The target was the LysR substrate binding domain-containing protein from Nocardia.

Target sequence: MTTATTPVPTHRPAVRRNPRAAHSAITRLRNTVCALPAPTLPHDTVRATTVDDLATVDIIDSHTLAVVARRDRHIRPIAALISQQFPELTVTVIHSAILVCTA

Starting minibinder: SLAAKQEIVQTFIDIIRRQHAGDSPAYVNFLVNVIENISKADTMDEYRKLKAEADKLRPYMSPAAATRIKVFARLYRNFVEDEENQ

Here is the predicted structure of the unmutated complex.
């Protein structure tokens, strides 16, 4: 491991929460995805009621959620569930992250 | 694998550049450097050290930027763990 130095900027940009309707829509989508019934897998020892029990769901921009499964075996079932429930959304899997894009 | 690492890292660098295109170049480069520094870890021990250094920089980030880096770090951690368990 090497020592890494990241220059700290003179000031950071003003913090702004996007109050626009798109931000409200992505927040509602995050909450809906969190509440989806957890997929059931054979031989799975993890007890889960909802997707939120199996993954973290974060807003990464006003049109994109990142769903990061805690276990590899849950990645594809969760991605499939989201694709089935929201056929209009683009669902892309990158390693253990599921990117869910509204537009 | 190297291709998977590059895909993870490049995806989040692209997200940063796109979402912060209106910010100063110095701020954008700062965020990219945080991602690049975490990505130097090849083992979990290295990851823990580099992530701890990155965490010290969180107060200099907007909440949105901090969330993007948090998601990257979690995905990269999973990648490093998977490589170690191979």
């Amino acid at each position: 491991m090497t020592t890494a130095t990241t220059p700290v900027p003179t000031h950071r940009p003003a913090v702004r929460r996007n109050p626009r309707a798109a931000h409200s829509a992505i927040t509602r989508l995050r909450n809906t995805v969190c509440a989806l019934p957890a997929p059931t897998l054979p031989h799975d020892t993890v007890r889960a009621t909802t997707v939120d029990d199996l993954a973290t769901v974060d807003i990464i921009d006003s049109h994109t959620l990142a769903v990061v499964a805690r276990r590899d075996r849950h990645i594809r079932p969760i991605a499939a569930l989201i694709s089935q429930q929201f056929p209009e959304l683009t669902v892309t899997v990158i390693h253990s992250a599921i990117l869910v894009c509204t537009a | 694998s190297l291709a998977a690492k590059q895909e993870i890292v490049q995806t989040f660098i692209d997200i940063i550049r796109r979402q912060h295109a209106g910010d100063s170049p110095a701020y954008v480069n700062f965020l990219v450097n945080v991602i690049e520094n975490i990505s130097k870890a090849d083992t979990m021990d290295e990851y823990r050290k580099l992530k701890a250094e990155a965490d010290k920089l969180r107060p200099y980030m907007s909440p949105a930027a901090a969330t993007r880096i948090k998601v990257f770090a979690r995905l990269y951690r999973n990648f490093v763990e998977d490589e170690e368990n191979q």

All structures and outcomes here were computed predictions, and none was checked by experiment.

## Step 1: Q19S

Q19S, in the binder's first helix, increased predicted affinity greatly. Gln19 had lain against the target's Asp61 and hydrogen-bonded to it, whereas the shorter serine only grazed that residue and its neighbour Ile60. Elsewhere, binder Asp82 stopped packing against target His95. The lost contacts did not explain the gain, though a smaller side chain may have let the helix settle more comfortably. This variant became the parent.

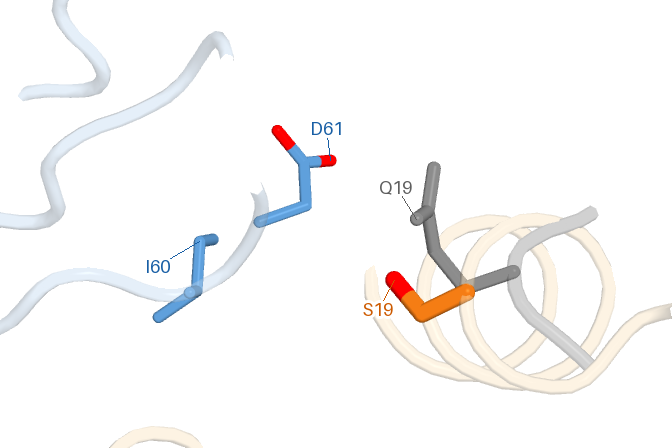
Q19S, with the old side chain in gray, the new one in orange, and the target's Ile60 and Asp61 in blue. Only one of the repeated predictions is pictured each time, with dashes for its possible hydrogen bonds; the text counts only contacts that most of the models share.

## Step 2: T11Q

The modelled interaction got much weaker with T11Q, also in helix 1. The parent's Thr11 rested against target Ile94, but the variant could not be placed reliably on the target. A long, polar glutamine was probably a poor substitute for compact threonine beside this hydrophobic side chain. Thr11 stayed.

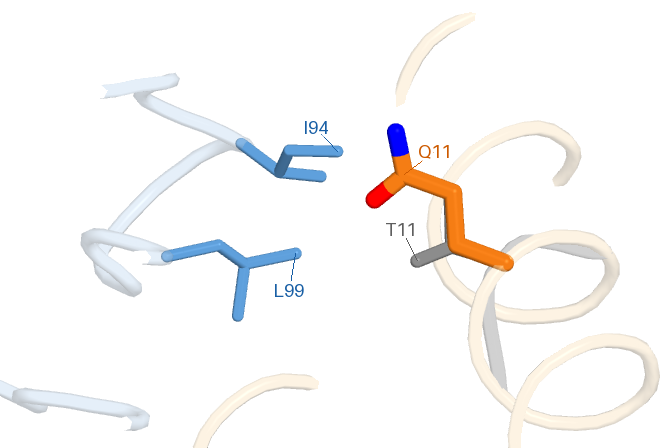
T11Q laid onto the parent's pose, with target Ile94 and Leu99.

## Step 3: I8V

Predicted affinity decreased sharply when I8V shortened another side chain in helix 1. Ile8 had packed against the target's His95, a loop residue, and with valine no dependable binding pose emerged. Valine is similarly branched and hydrophobic but one carbon smaller, which suggested that the contact needed isoleucine's full reach. The edit was dropped.

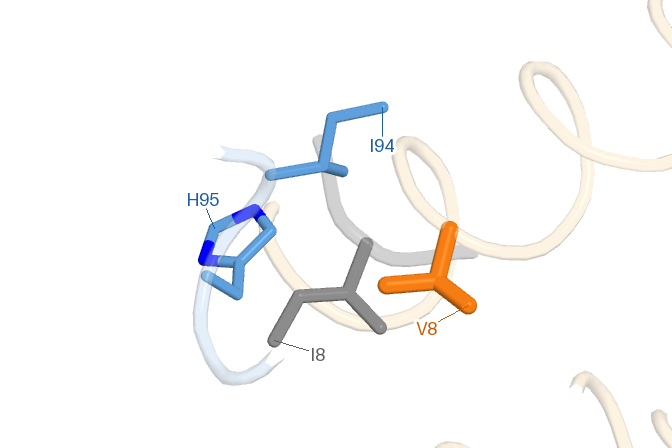
I8V beside target Ile94 and His95.

## Step 4: N78T

N78T, in the binder's fourth helix, made the modelled interaction far weaker. Asn78 had sat against target Ser96 and formed a hydrogen bond with it, while the variant's position on the target was uncertain. Threonine can also form hydrogen bonds, but its hydroxyl lies closer to the backbone and may have fallen short. The parent kept Asn78.

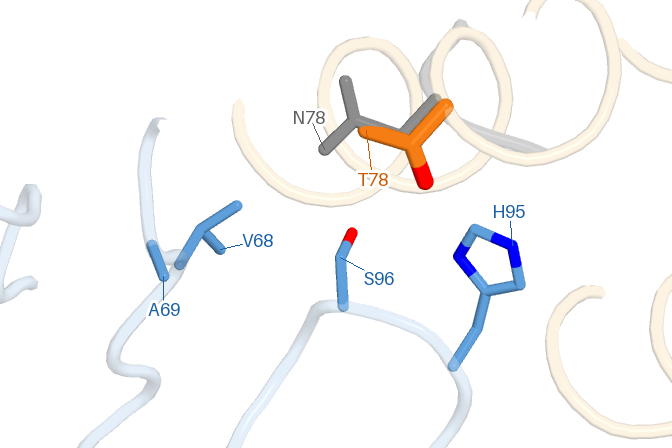
N78T superposed on the parent's pose, with target Val68, Ala69, His95 and Ser96.

## Step 5: I8H

Back in helix 1, I8H caused a large decrease in predicted affinity. There was no trustworthy model of the complex to show what replaced the packing between binder Ile8 and target His95. Histidine is flatter and more polar than isoleucine, so together with the valine result this pointed to a need for both aliphatic character and sufficient length. Ile8 was retained.

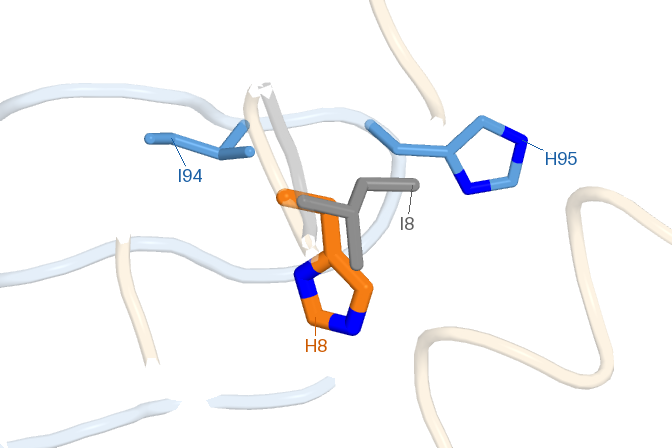
I8H placed on the parent's pose, near target Ile94 and His95.

## Step 6: I15W

With I15W in helix 1, the modelled interaction weakened greatly. The parent's Ile15 made a hydrophobic contact with Ile60 on a target strand, but the variant had no convincing docked arrangement. Tryptophan is hydrophobic too, so the likelier problem was fitting its broad, rigid ring into that space. The parent was unchanged.

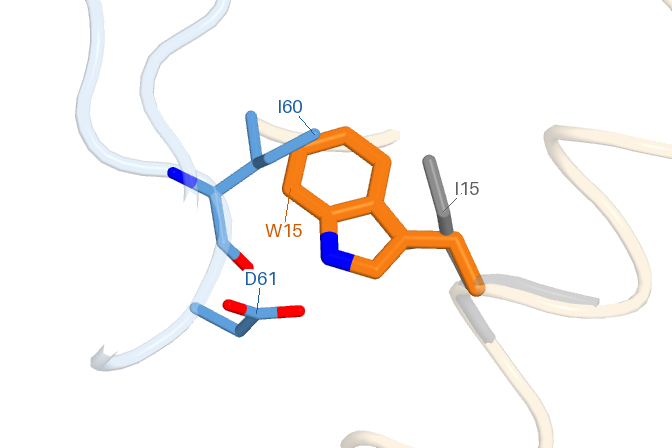
I15W overlaid on the parent's pose, with target Ile60 and Asp61.

## Step 7: F79T

F79T, in helix 4, decreased predicted affinity steeply and was discarded. Phe79 had lain against target His95, and the prediction gave no reliable placement for the threonine variant. A small, polar side chain presumably could not supply the wide surface that the phenyl ring offered the histidine.

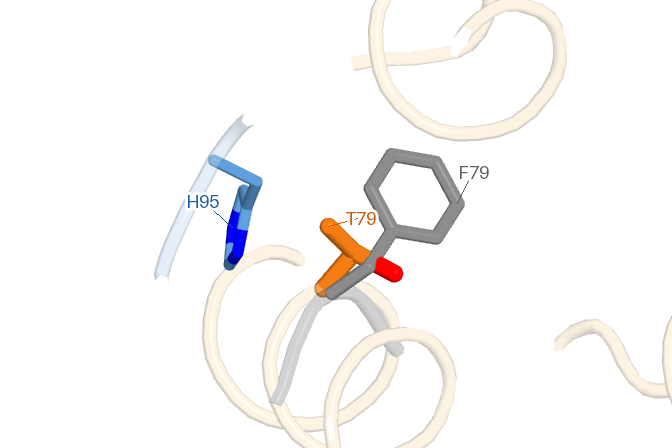
F79T laid onto the parent's pose, next to target His95.

## Step 8: I15Y

The helix 1 edit I15Y left the modelled interaction much weaker than the parent's. As with tryptophan, replacing the isoleucine that touched target Ile60 left the binding mode unresolved. Both results were consistent with a site suited to a compact aliphatic group and too tight for large aromatic rings. Ile15 remained.

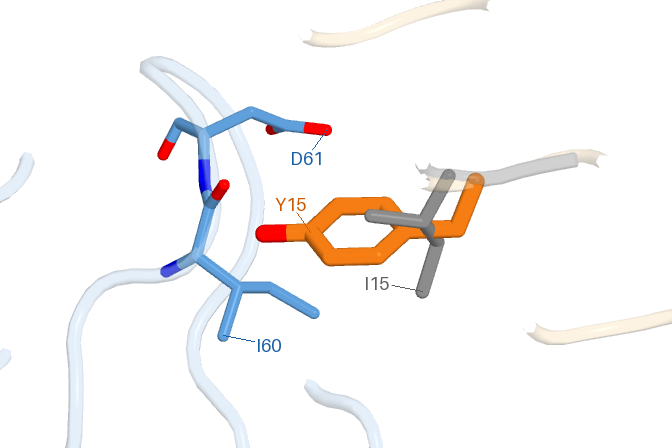
I15Y superposed on the parent's pose, beside target Ile60 and Asp61.

## Step 9: D82T

Predicted affinity decreased with D82T, near the end of helix 4. Asp82 had hydrogen-bonded to target His95 while sitting close to another negative charge, target Asp72. Threonine made only glancing contact with either. Losing the hydrogen bond apparently cost more than relieving the repulsion gained, and the edit was not kept.

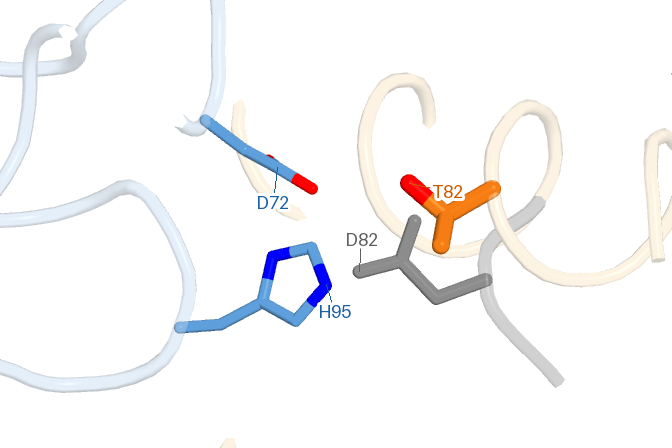
D82T with target Asp72 and His95.

## Step 10: F79Q

A much weaker modelled interaction followed from F79Q in helix 4. Glutamine scarcely reached target His95, against which phenylalanine had packed. Nearby, binder Asp82 lost its hydrogen bond to that histidine, and binder Glu7 gained one while giving up its contact with target Ile94. Taken with F79T, this suggested that the aromatic ring helped organize the patch in a way these polar residues could not. Phe79 stayed.

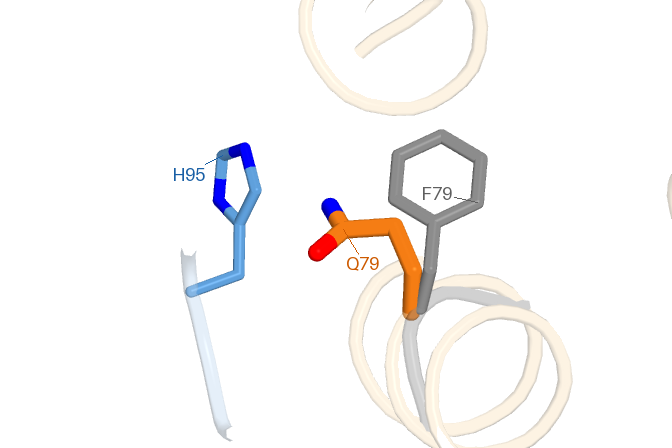
F79Q near target His95, with the parent laid onto the new pose.

## Step 11: R74L

R74L, in helix 4, decreased predicted affinity. In the parent, Arg74 formed a salt bridge with target Asp58, hydrogen-bonded to target Thr56, and packed against both that threonine and target Val68. Leucine kept only the packing against Thr56. Arginine's length and charged tip probably suited this mixed polar and hydrophobic surface better, and it was retained.

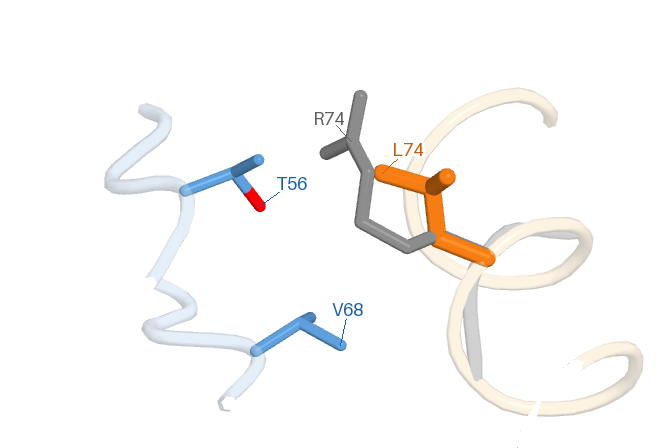
R74L with target Thr56 and Val68, the parent overlaid on the new pose.

## Step 12: R48K

The modelled interaction got weaker after R48K, in the binder's third helix. Neither arginine nor lysine made a persistent contact with the target, and both carry a positive charge, so the contacts offered no explanation. The edit was set aside.

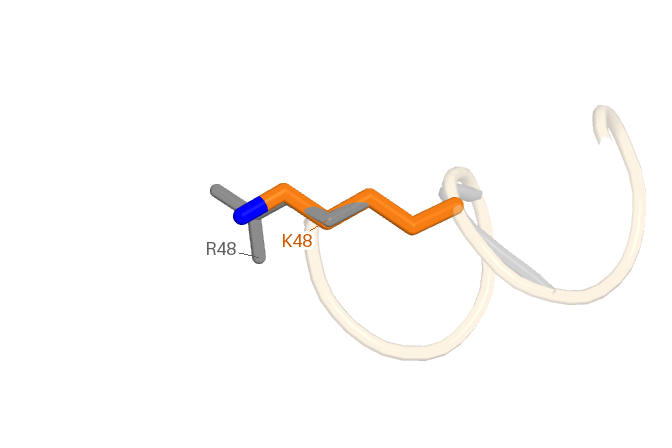
R48K with the parent laid onto the new pose and no target residue close enough to draw.

## Step 13: D82Q

D82Q, in helix 4, left predicted affinity essentially unchanged. Glutamine preserved the hydrogen bond to target His95 and removed the negative charge near target Asp72. Set beside D82T, this implied that reaching the histidine mattered more than the charge at this position. The parent kept Asp82.

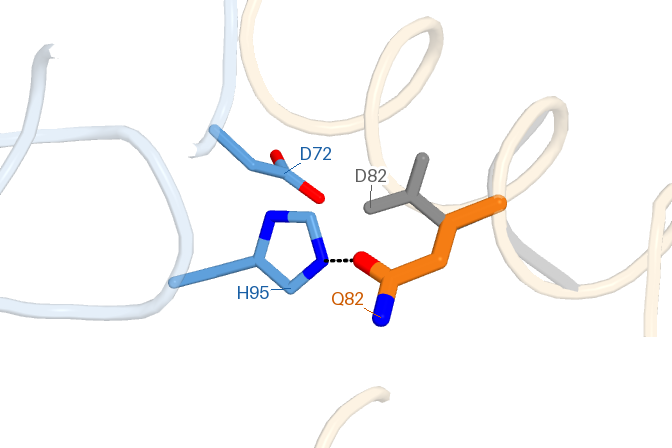
D82Q beside target Asp72 and His95, with the parent superposed on the new pose.

## Step 14: L75Y

Predicted affinity decreased greatly with L75Y, in the middle of helix 4. Leu75 had nestled against the target's His95, Ser96 and Ala97, whereas the tyrosine variant yielded no credible complex. Its longer, rigid ring may have crowded the target and held the helix away. The edit was rejected.

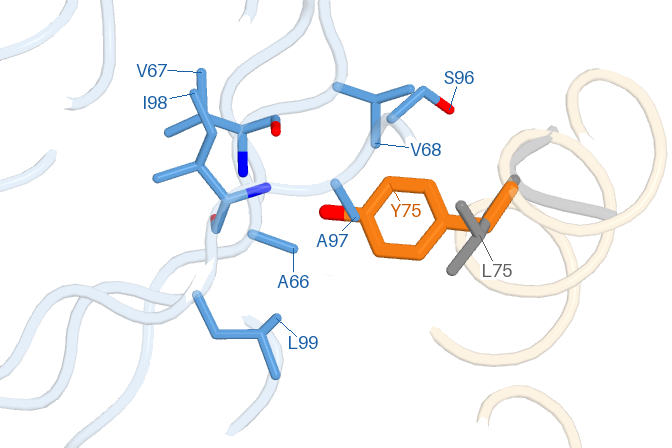
L75Y laid onto the parent's pose, with target Ala66 to Val68 and Ser96 to Leu99.

## Step 15: L75V

At the same position, L75V made the modelled interaction stronger. Valine kept leucine's contact with target Ala97, gave up those with His95 and Ser96, and met target Val68 instead. A short, branched side chain seemed to fit these hydrophobic strand residues better, in keeping with the limited room suggested by tyrosine. This variant, carrying Q19S and L75V, became the parent.

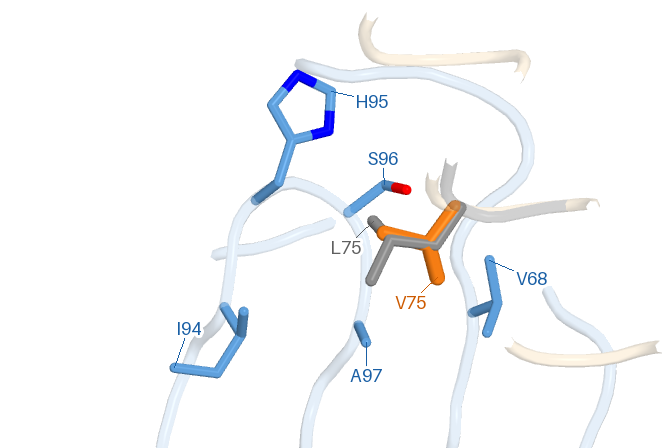
L75V with target Val68 and Ile94 to Ala97, the previous parent overlaid on the new pose.

## Step 16: S62I

Predicted affinity held about level with S62I, in the binder loop before helix 4. Ser62 had no lasting target contact, while isoleucine leaned against target Arg12 and Val15. Binder Phe30 also picked up a contact with target Val8. This extra packing near the target's N-terminus appeared to add little, and the edit was not carried forward.

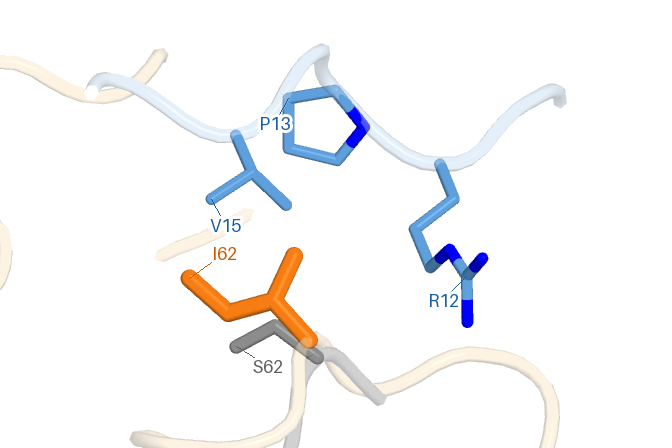
S62I with target Arg12, Pro13 and Val15.

## The final design

The best design overall carried Q19S and L75V, and its predicted affinity was far higher than that of the start.

Final sequence: SLAAKQEIVQTFIDIIRRSHAGDSPAYVNFLVNVIENISKADTMDEYRKLKAEADKLRPYMSPAAATRIKVFARVYRNFVEDEENQ

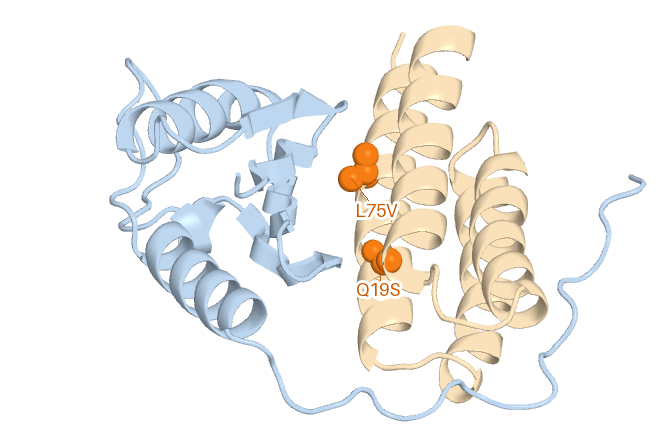
The whole final complex, with the target in pale blue, the binder in pale orange, and the side chains changed by Q19S and L75V as orange spheres.

## What the predictions favored

In the confidently modelled final complex, binder helices 1 and 4 carried the interface. On helix 1, the predictions favored Ile8 against target His95, compact Thr11 against target Ile94, aliphatic Ile15 against target Ile60, and a small serine at position 19. On helix 4, they favored a long, positive Arg74 and a small, hydrophobic Val75 by target Val68, the Asn78 amide at target Ser96, and aromatic Phe79 at target His95. Position 82 accepted either aspartate or glutamine, both of which hydrogen-bonded to that histidine.

Other final contacts were never tested by an edit. Binder Arg18 and Lys70 formed salt bridges with target Asp61 and Asp58 respectively, binder Arg68 hydrogen-bonded to the backbone of target Ile60, and binder Val71 lay against target Asp58, Ile60 and Ala66.

The predictions argued against large aromatic rings at binder positions 15 and 75, valine or histidine at 8, glutamine at 11, leucine at 74, polar replacements for Phe79, and threonine at 78 or 82. Overall, they favored side chains closely matched to the available space, with the packing and hydrogen bonds of binder residues 8, 78, 79 and 82 kept intact around the target's His95 and Ser96.